Target, a DUF3077 domain-containing protein: MVHAMNAQFLPLSMKTETTVSVYGQLGNHSVVRLPGRRLPGLILQADTVAGFLTQLQDAQACLRSGRAQRADAELDMLIDTLQQWYALIESRLADAGEAL

Starting design, a 76-residue minibinder: NSPFDLSHLKTEGDRIYAINGTEHAINDTKRRIIHLKDDEQDPAVSDEKRAQIRKDIPILQAILAVLQELLAALQA

A model of the two together, with the target as the first chain:
Amino acid sequence: MVHAMNAQFLPLSMKTETTVSVYGQLGNHSVVRLPGRRLPGLILQADTVAGFLTQLQDAQACLRSGRAQRADAELDMLIDTLQQWYALIESRLADAGEAL
Amino acid sequence: NSPFDLSHLKTEGDRIYAINGTEHAINDTKRRIIHLKDDEQDPAVSDEKRAQIRKDIPILQAILAVLQELLAALQA
Repeated sequence: MVHAMNAQFLPLSMKTETTVSVYGQLGNHSVVRLPGRRLPGLILQADTVAGFLTQLQDAQACLRSGRAQRADAELDMLIDTLQQWYALIESRLADAGEAL
Repeated sequence: NSPFDLSHLKTEGDRIYAINGTEHAINDTKRRIIHLKDDEQDPAVSDEKRAQIRKDIPILQAILAVLQELLAALQA
């Protein structure tokens, strides 16, 4: 780590800025490729991540309390969300002439 | 084409903010429907409450459809 930073001997900061490649327009779930990465990632807002975590925890609590059908419905919804996010990445790569 | 007037959304930031709120509302509405359907099948639920649940579900489904149309309009 330290040796990787010696060619860029600058004070470390809590916040840095960098240039990324954006696939398509910016949105609530922007698809971006970070420097040095081969594949893009998905930008998720902090509250989106927190909501996903909370819903997953609720599904787990439902399983532990014997409400399996309710847990399954919550999990189906979360899986559908992940599938939509994955499809968004695939679509934006395809629009740029690329593939996963 | 859309029944929604979006002309007050003047910046990309305004549009993204509206998209985020709409997505949260969609998620919340879907979850409310899941919870009501589970309660409808719960034998501990009173007949009076069950009847109210059966009236609420189609209302929430209609709200969900409007929110999904709004989201599509915001993303067009």

The binder laid its first helix across the target. One end met the target loop from L26 to H29, the middle passed target D47 and M77, and the other end reached a charged helical surface bearing target D58, R70 and E74. Every structure here was predicted, and every verdict on binding was computed from those models rather than measured. Residues belong to the binder unless marked as the target's.

R31Y+I34Y was predicted to destabilize the complex severely. R31 had formed salt bridges with target D58 and E74, while I34 rested against target A73 and M77. Tyrosines removed the charge and added bulk, but the variant could not be placed reliably on the target, so neither its contacts nor each mutation's share of the loss could be read.

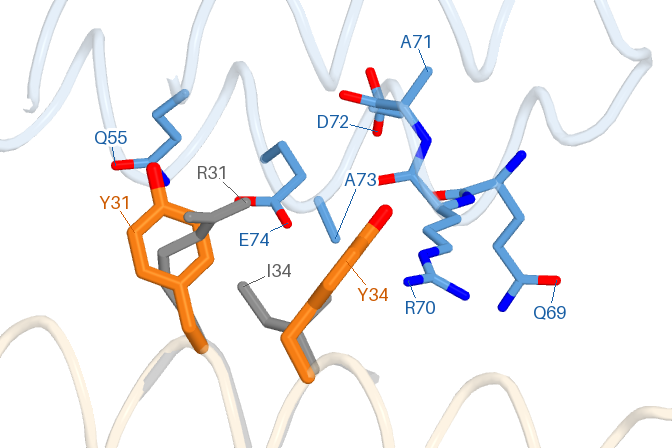
R31Y+I34Y laid onto the earlier pose near target Q55 and Q69 to E74, with old side chains gray, new ones orange and target residues blue. Each close-up shows one of several predicted models, with close polar atoms joined by dashes; the discussion ignores those that don't recur across predictions.

E12Q was computed to be about neutral. The glutamate had leaned on target L26, and the glutamine hydrogen-bonded to that residue's backbone. Trading the charge for this bond brought no clear benefit, and the start remained the working design.

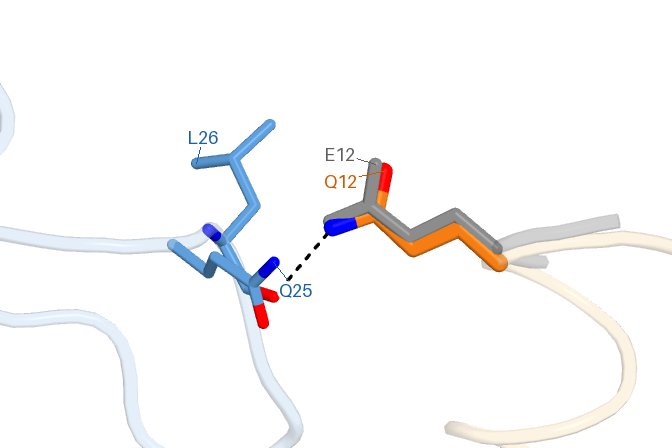
E12Q beside target Q25 and L26.

E12L+Q75E outperformed the start in silico and became the working design. L12 kept the contact with target L26, now pairing hydrophobic side chains, a plausible source of the gain. On the second helix, Q75 had grazed target Q25, whereas E75 made no lasting contact. I16 lost touch with target L26, and D38 lost its salt bridge to target R67. Neither mutation could be credited alone.

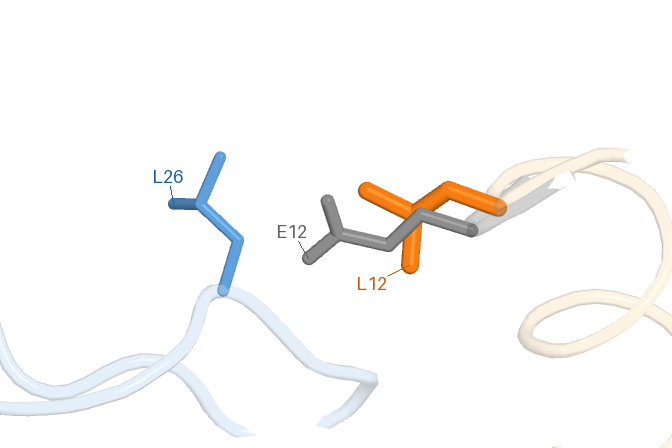
E12L beside target L26.

N27T+V66E left predicted stability essentially unchanged and was not kept. Threonine lay against target M77 as asparagine had, and position 66, on the second helix, had no steady contact in either form. The salt bridge from D38 to target R67 returned without a net benefit.

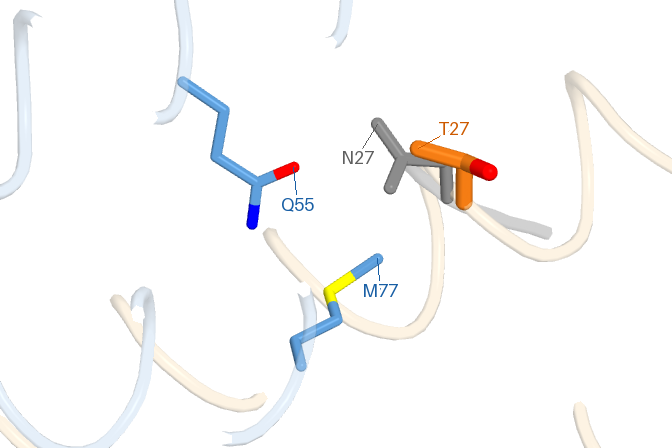
N27T with target Q55 and M77.

I19Q was predicted to stabilize the complex greatly and was carried forward. Isoleucine had only rested against target N28, but the glutamine amide hydrogen-bonded to its backbone. Loops often leave backbone groups available for pairing, and satisfying one probably anchored this part of the helix. I16 also regained target L26, and E75 picked up a backbone hydrogen bond with target Q25.

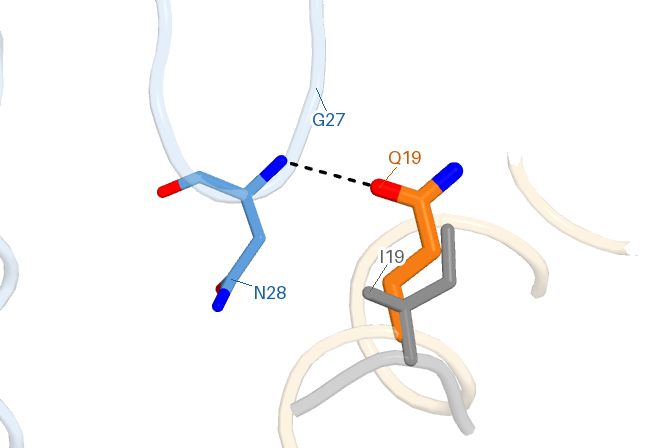
I19Q beside target G27 and N28.

I16Q underperformed the new working design in silico. Isoleucine had covered target L26 and G27. Glutamine stayed against target G27 and bonded to its backbone, but gave up the leucine. The contacts of I34 with target E74 and E75 with target Q25 also lapsed. Here a hydrogen bond seemed a poor exchange for hydrophobic contact.

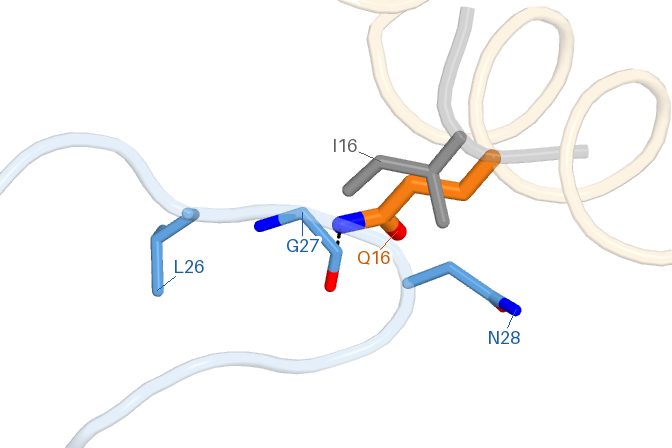
I16Q with target L26, G27 and N28.

R31S was computed to be unfavorable. The long arginine had lain along target Q55 and M77 and paired its positive charge with target D58 and E74. Serine, short and neutral, made no lasting contact, which suggested that the position needed reach, charge or both.

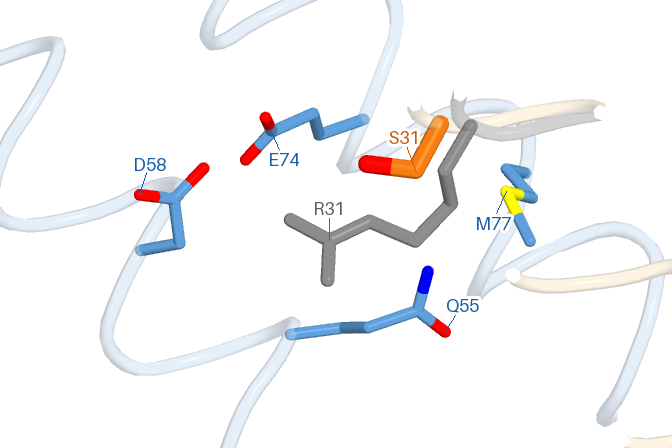
R31S with target Q55, D58, E74 and M77.

With D38N, a large destabilization was predicted. Aspartate had sat against target R70 in a salt bridge, while asparagine merely brushed target Q69, R70 and A73. I34 also came away from target A73 and E74. Since the two side chains are nearly the same size, the missing negative charge was the likeliest cause.

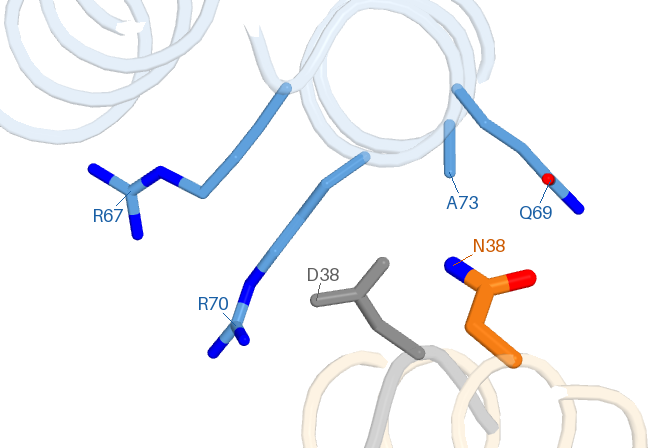
D38N near target R67, Q69, R70 and A73.

L12K+Q19Y underperformed by a wide margin in silico. Lysine abandoned the leucine's contact with target L26. Tyrosine lay over target N28 and H29 but lacked the glutamine's backbone hydrogen bond. I16 also lost target L26 and G27, and N20 its hydrogen bond to target N28. The hold on the loop appeared to loosen broadly, though either mutation could have been responsible.

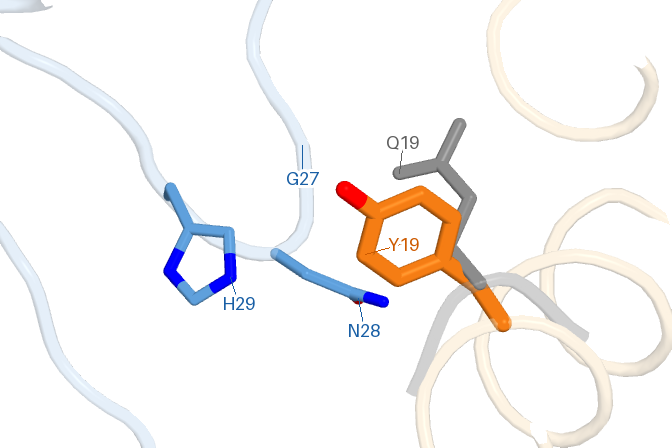
Q19Y beside target G27, N28 and H29.

G21R was computed to be favorable and joined the working design. Glycine had offered the target no steady contact, whereas arginine reached target D47 and formed a salt bridge, with no contacts lost elsewhere. The new charge pair probably explained the gain, although replacing a flexible glycine may also have steadied the helix.

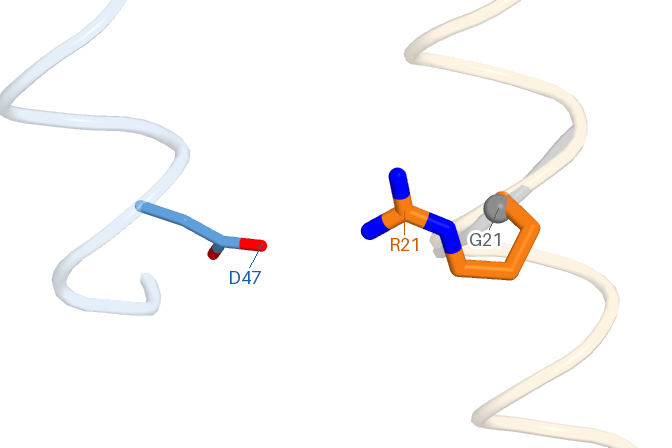
G21R with target D47.

L12I+Q19R was predicted to destabilize the complex strongly. Isoleucine, which branches closer to the backbone than leucine, only skimmed target L26. Arginine lost the backbone bond to target N28 and made just glancing contact along the loop. Farther away, the R21 salt bridge to target D47 and the H35 hydrogen bond to target R70 disappeared, and a new salt bridge from D39 to target R70 did not make up for the losses. The two mutations' effects could not be separated.

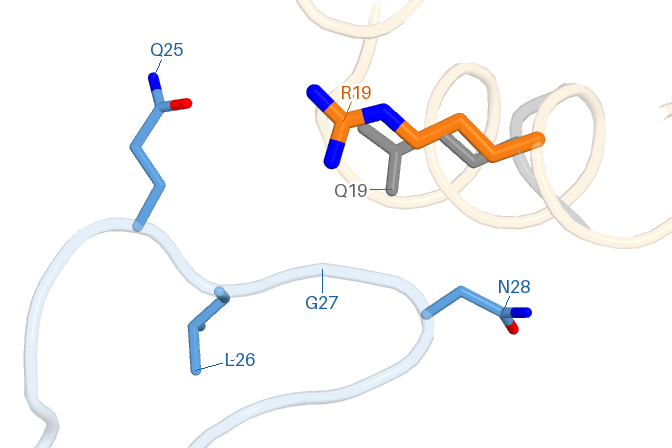
Q19R along target Q25, L26, G27 and N28.

I16R was computed to be highly unfavorable. Arginine still lay against target L26 and G27, but L12 lost its contact with target L26, N20 no longer nestled against target N28, and I34 left target E74. A long, charged side chain may have disturbed the fit of its neighbors. Together with I16Q, this pointed to a preference for a compact hydrophobic residue.

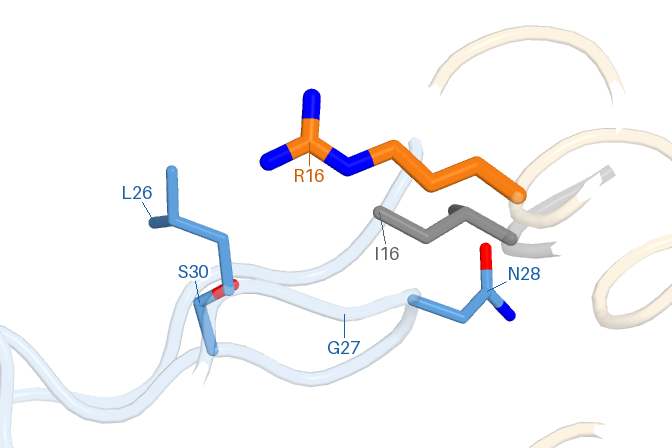
I16R with target L26, G27, N28 and S30.

In silico, D38Y fell far short of the working design. Tyrosine spread over target Q69, R70 and A73 and hydrogen-bonded to the backbone of target Q69, but the salt bridge to target R70 was gone. N27 exchanged its contact with target M77 for a hydrogen bond to target Q55, and I34 lost target E74. As with D38N, the charge seemed to matter, and broader contact did not replace it.

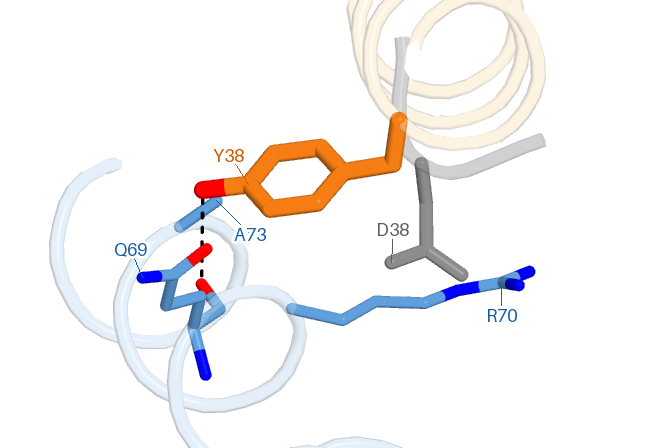
D38Y with target Q69, R70 and A73.

R31A was predicted to destabilize the complex. Alanine kept only a faint touch on target Q55 and M77 and could not pair with target D58 or E74. Because alanine suits a helix well, this loss and that of R31S were more readily explained by the missing arginine contacts than by a weaker helix.

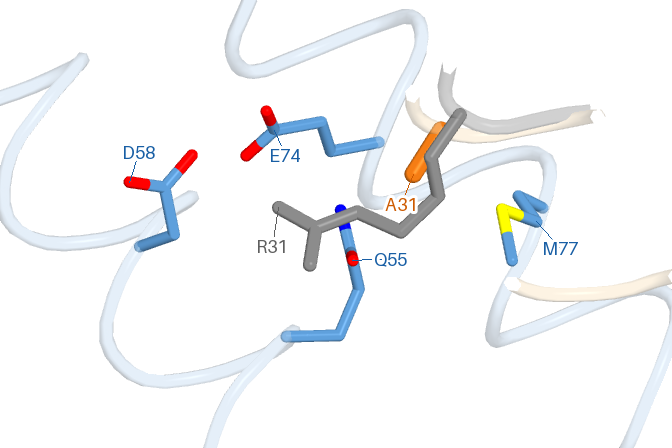
R31A with target Q55, D58, E74 and M77.

Q19I, a return to the starting residue, was computed to be strongly unfavorable. The hydrogen bond to the backbone of target N28 gave way to a marginal contact, and I34 lost target E74. The result mirrored I19Q, supporting the value of that bond with R21 now present.

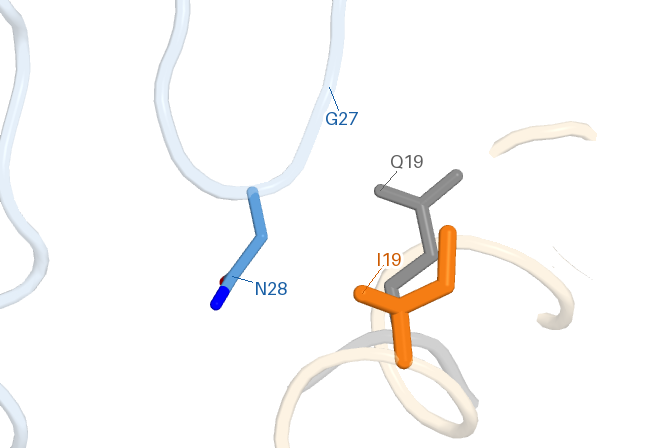
Q19I beside target G27 and N28.

I34V underperformed in silico. Isoleucine had spanned target A73, E74 and M77, while valine, one carbon smaller, reached only the methionine. N27 and K30 both slipped off target M77, and H35 lost its hydrogen bond to target R70. New polar links from N27 to target Q55 and from D39 to target R70 did not compensate. The full isoleucine probably helped seat this stretch of helix.

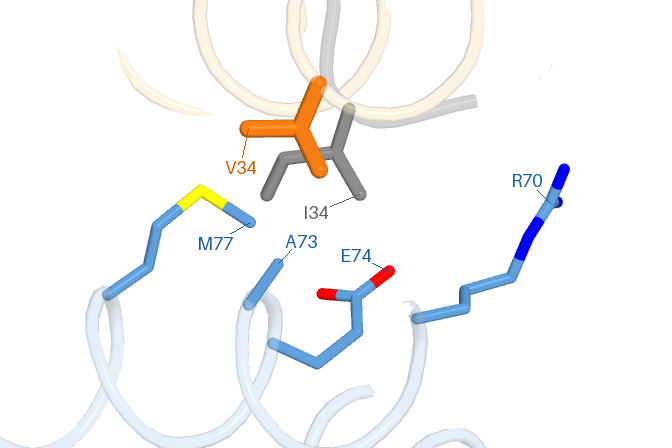
I34V with target R70, A73, E74 and M77.

For N27E, the computed effect was unfavorable. Glutamate rested on target M77 just as asparagine had, so the contacts did not explain the result. An extra negative charge near an already acidic target surface was one possible cause.

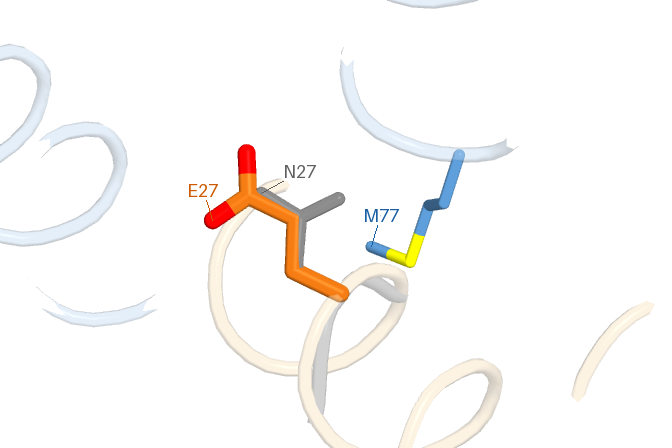
N27E beside target M77.

E23S+N27L was predicted to destabilize the complex substantially. E23 had hydrogen-bonded to target N28 and H29, and the shorter serine scarcely reached the first of these. Leucine preserved the contact with target M77, while N20 lost its close fit against target N28 and I34 left target E74. The missing loop bonds offered the simplest explanation, but neither mutation was tested alone.

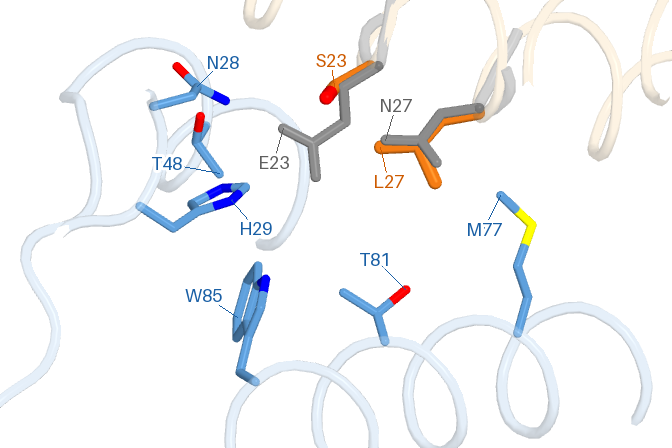
E23S+N27L with target N28, H29, T48, M77, T81 and W85.

Q19L underperformed the working design in silico. Leucine is close to glutamine in size, but its side chain cannot hydrogen-bond, and it only grazed target N28. I16 and N20 lost their close fits to target L26 and N28, respectively, and R21 its salt bridge to target D47. Every replacement for Q19 had lacked the backbone bond and fared worse, although tyrosine and arginine came with second mutations.

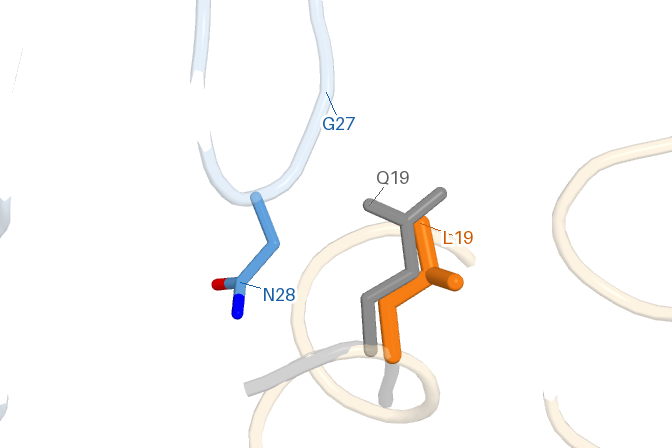
Q19L beside target G27 and N28.

The best design overall carried E12L+I19Q+G21R+Q75E and far outperformed the start in silico, with a confidently predicted interface.

Final design: NSPFDLSHLKTLGDRIYAQNRTEHAINDTKRRIIHLKDDEQDPAVSDEKRAQIRKDIPILQAILAVLQELLAALEA

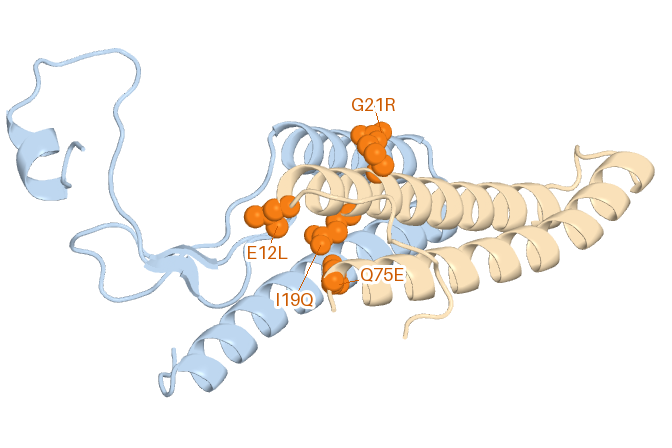
The final complex, with the target pale blue, the binder pale orange and the side chains that differ from the start as orange spheres.

The predictions favored a single binding helix whose chemistry changed along its length to match the target. At the loop end, they preferred hydrophobic L12 and I16 against target L26, followed by polar side chains able to reach the rest of the loop. Q19, bonded to the backbone of target N28, had the strongest support. N20 and E23 also hydrogen-bonded to the loop, though neither was varied alone. In the middle, a positive R21 suited target D47, which N20 and H24 also engaged.

Toward the other end, the models favored a long, positive R31 for target D58 and E74, a full-sized hydrophobic I34 over target A73 and M77, and a negative D38 for target R70. H35, never varied, hydrogen-bonded to target R70 and E74. Position 27, beside target M77, appeared to accept a small neutral residue such as asparagine or threonine, and the second helix made little direct contact.

The changes to avoid, on these predictions, were removing the charge at 38, shortening 31 or 34, placing glutamate at 27, putting a polar or charged residue at 16, and giving up the amide at 19. A new hydrogen bond or a broader contact was not enough when it displaced a well-matched salt bridge or hydrophobic pairing.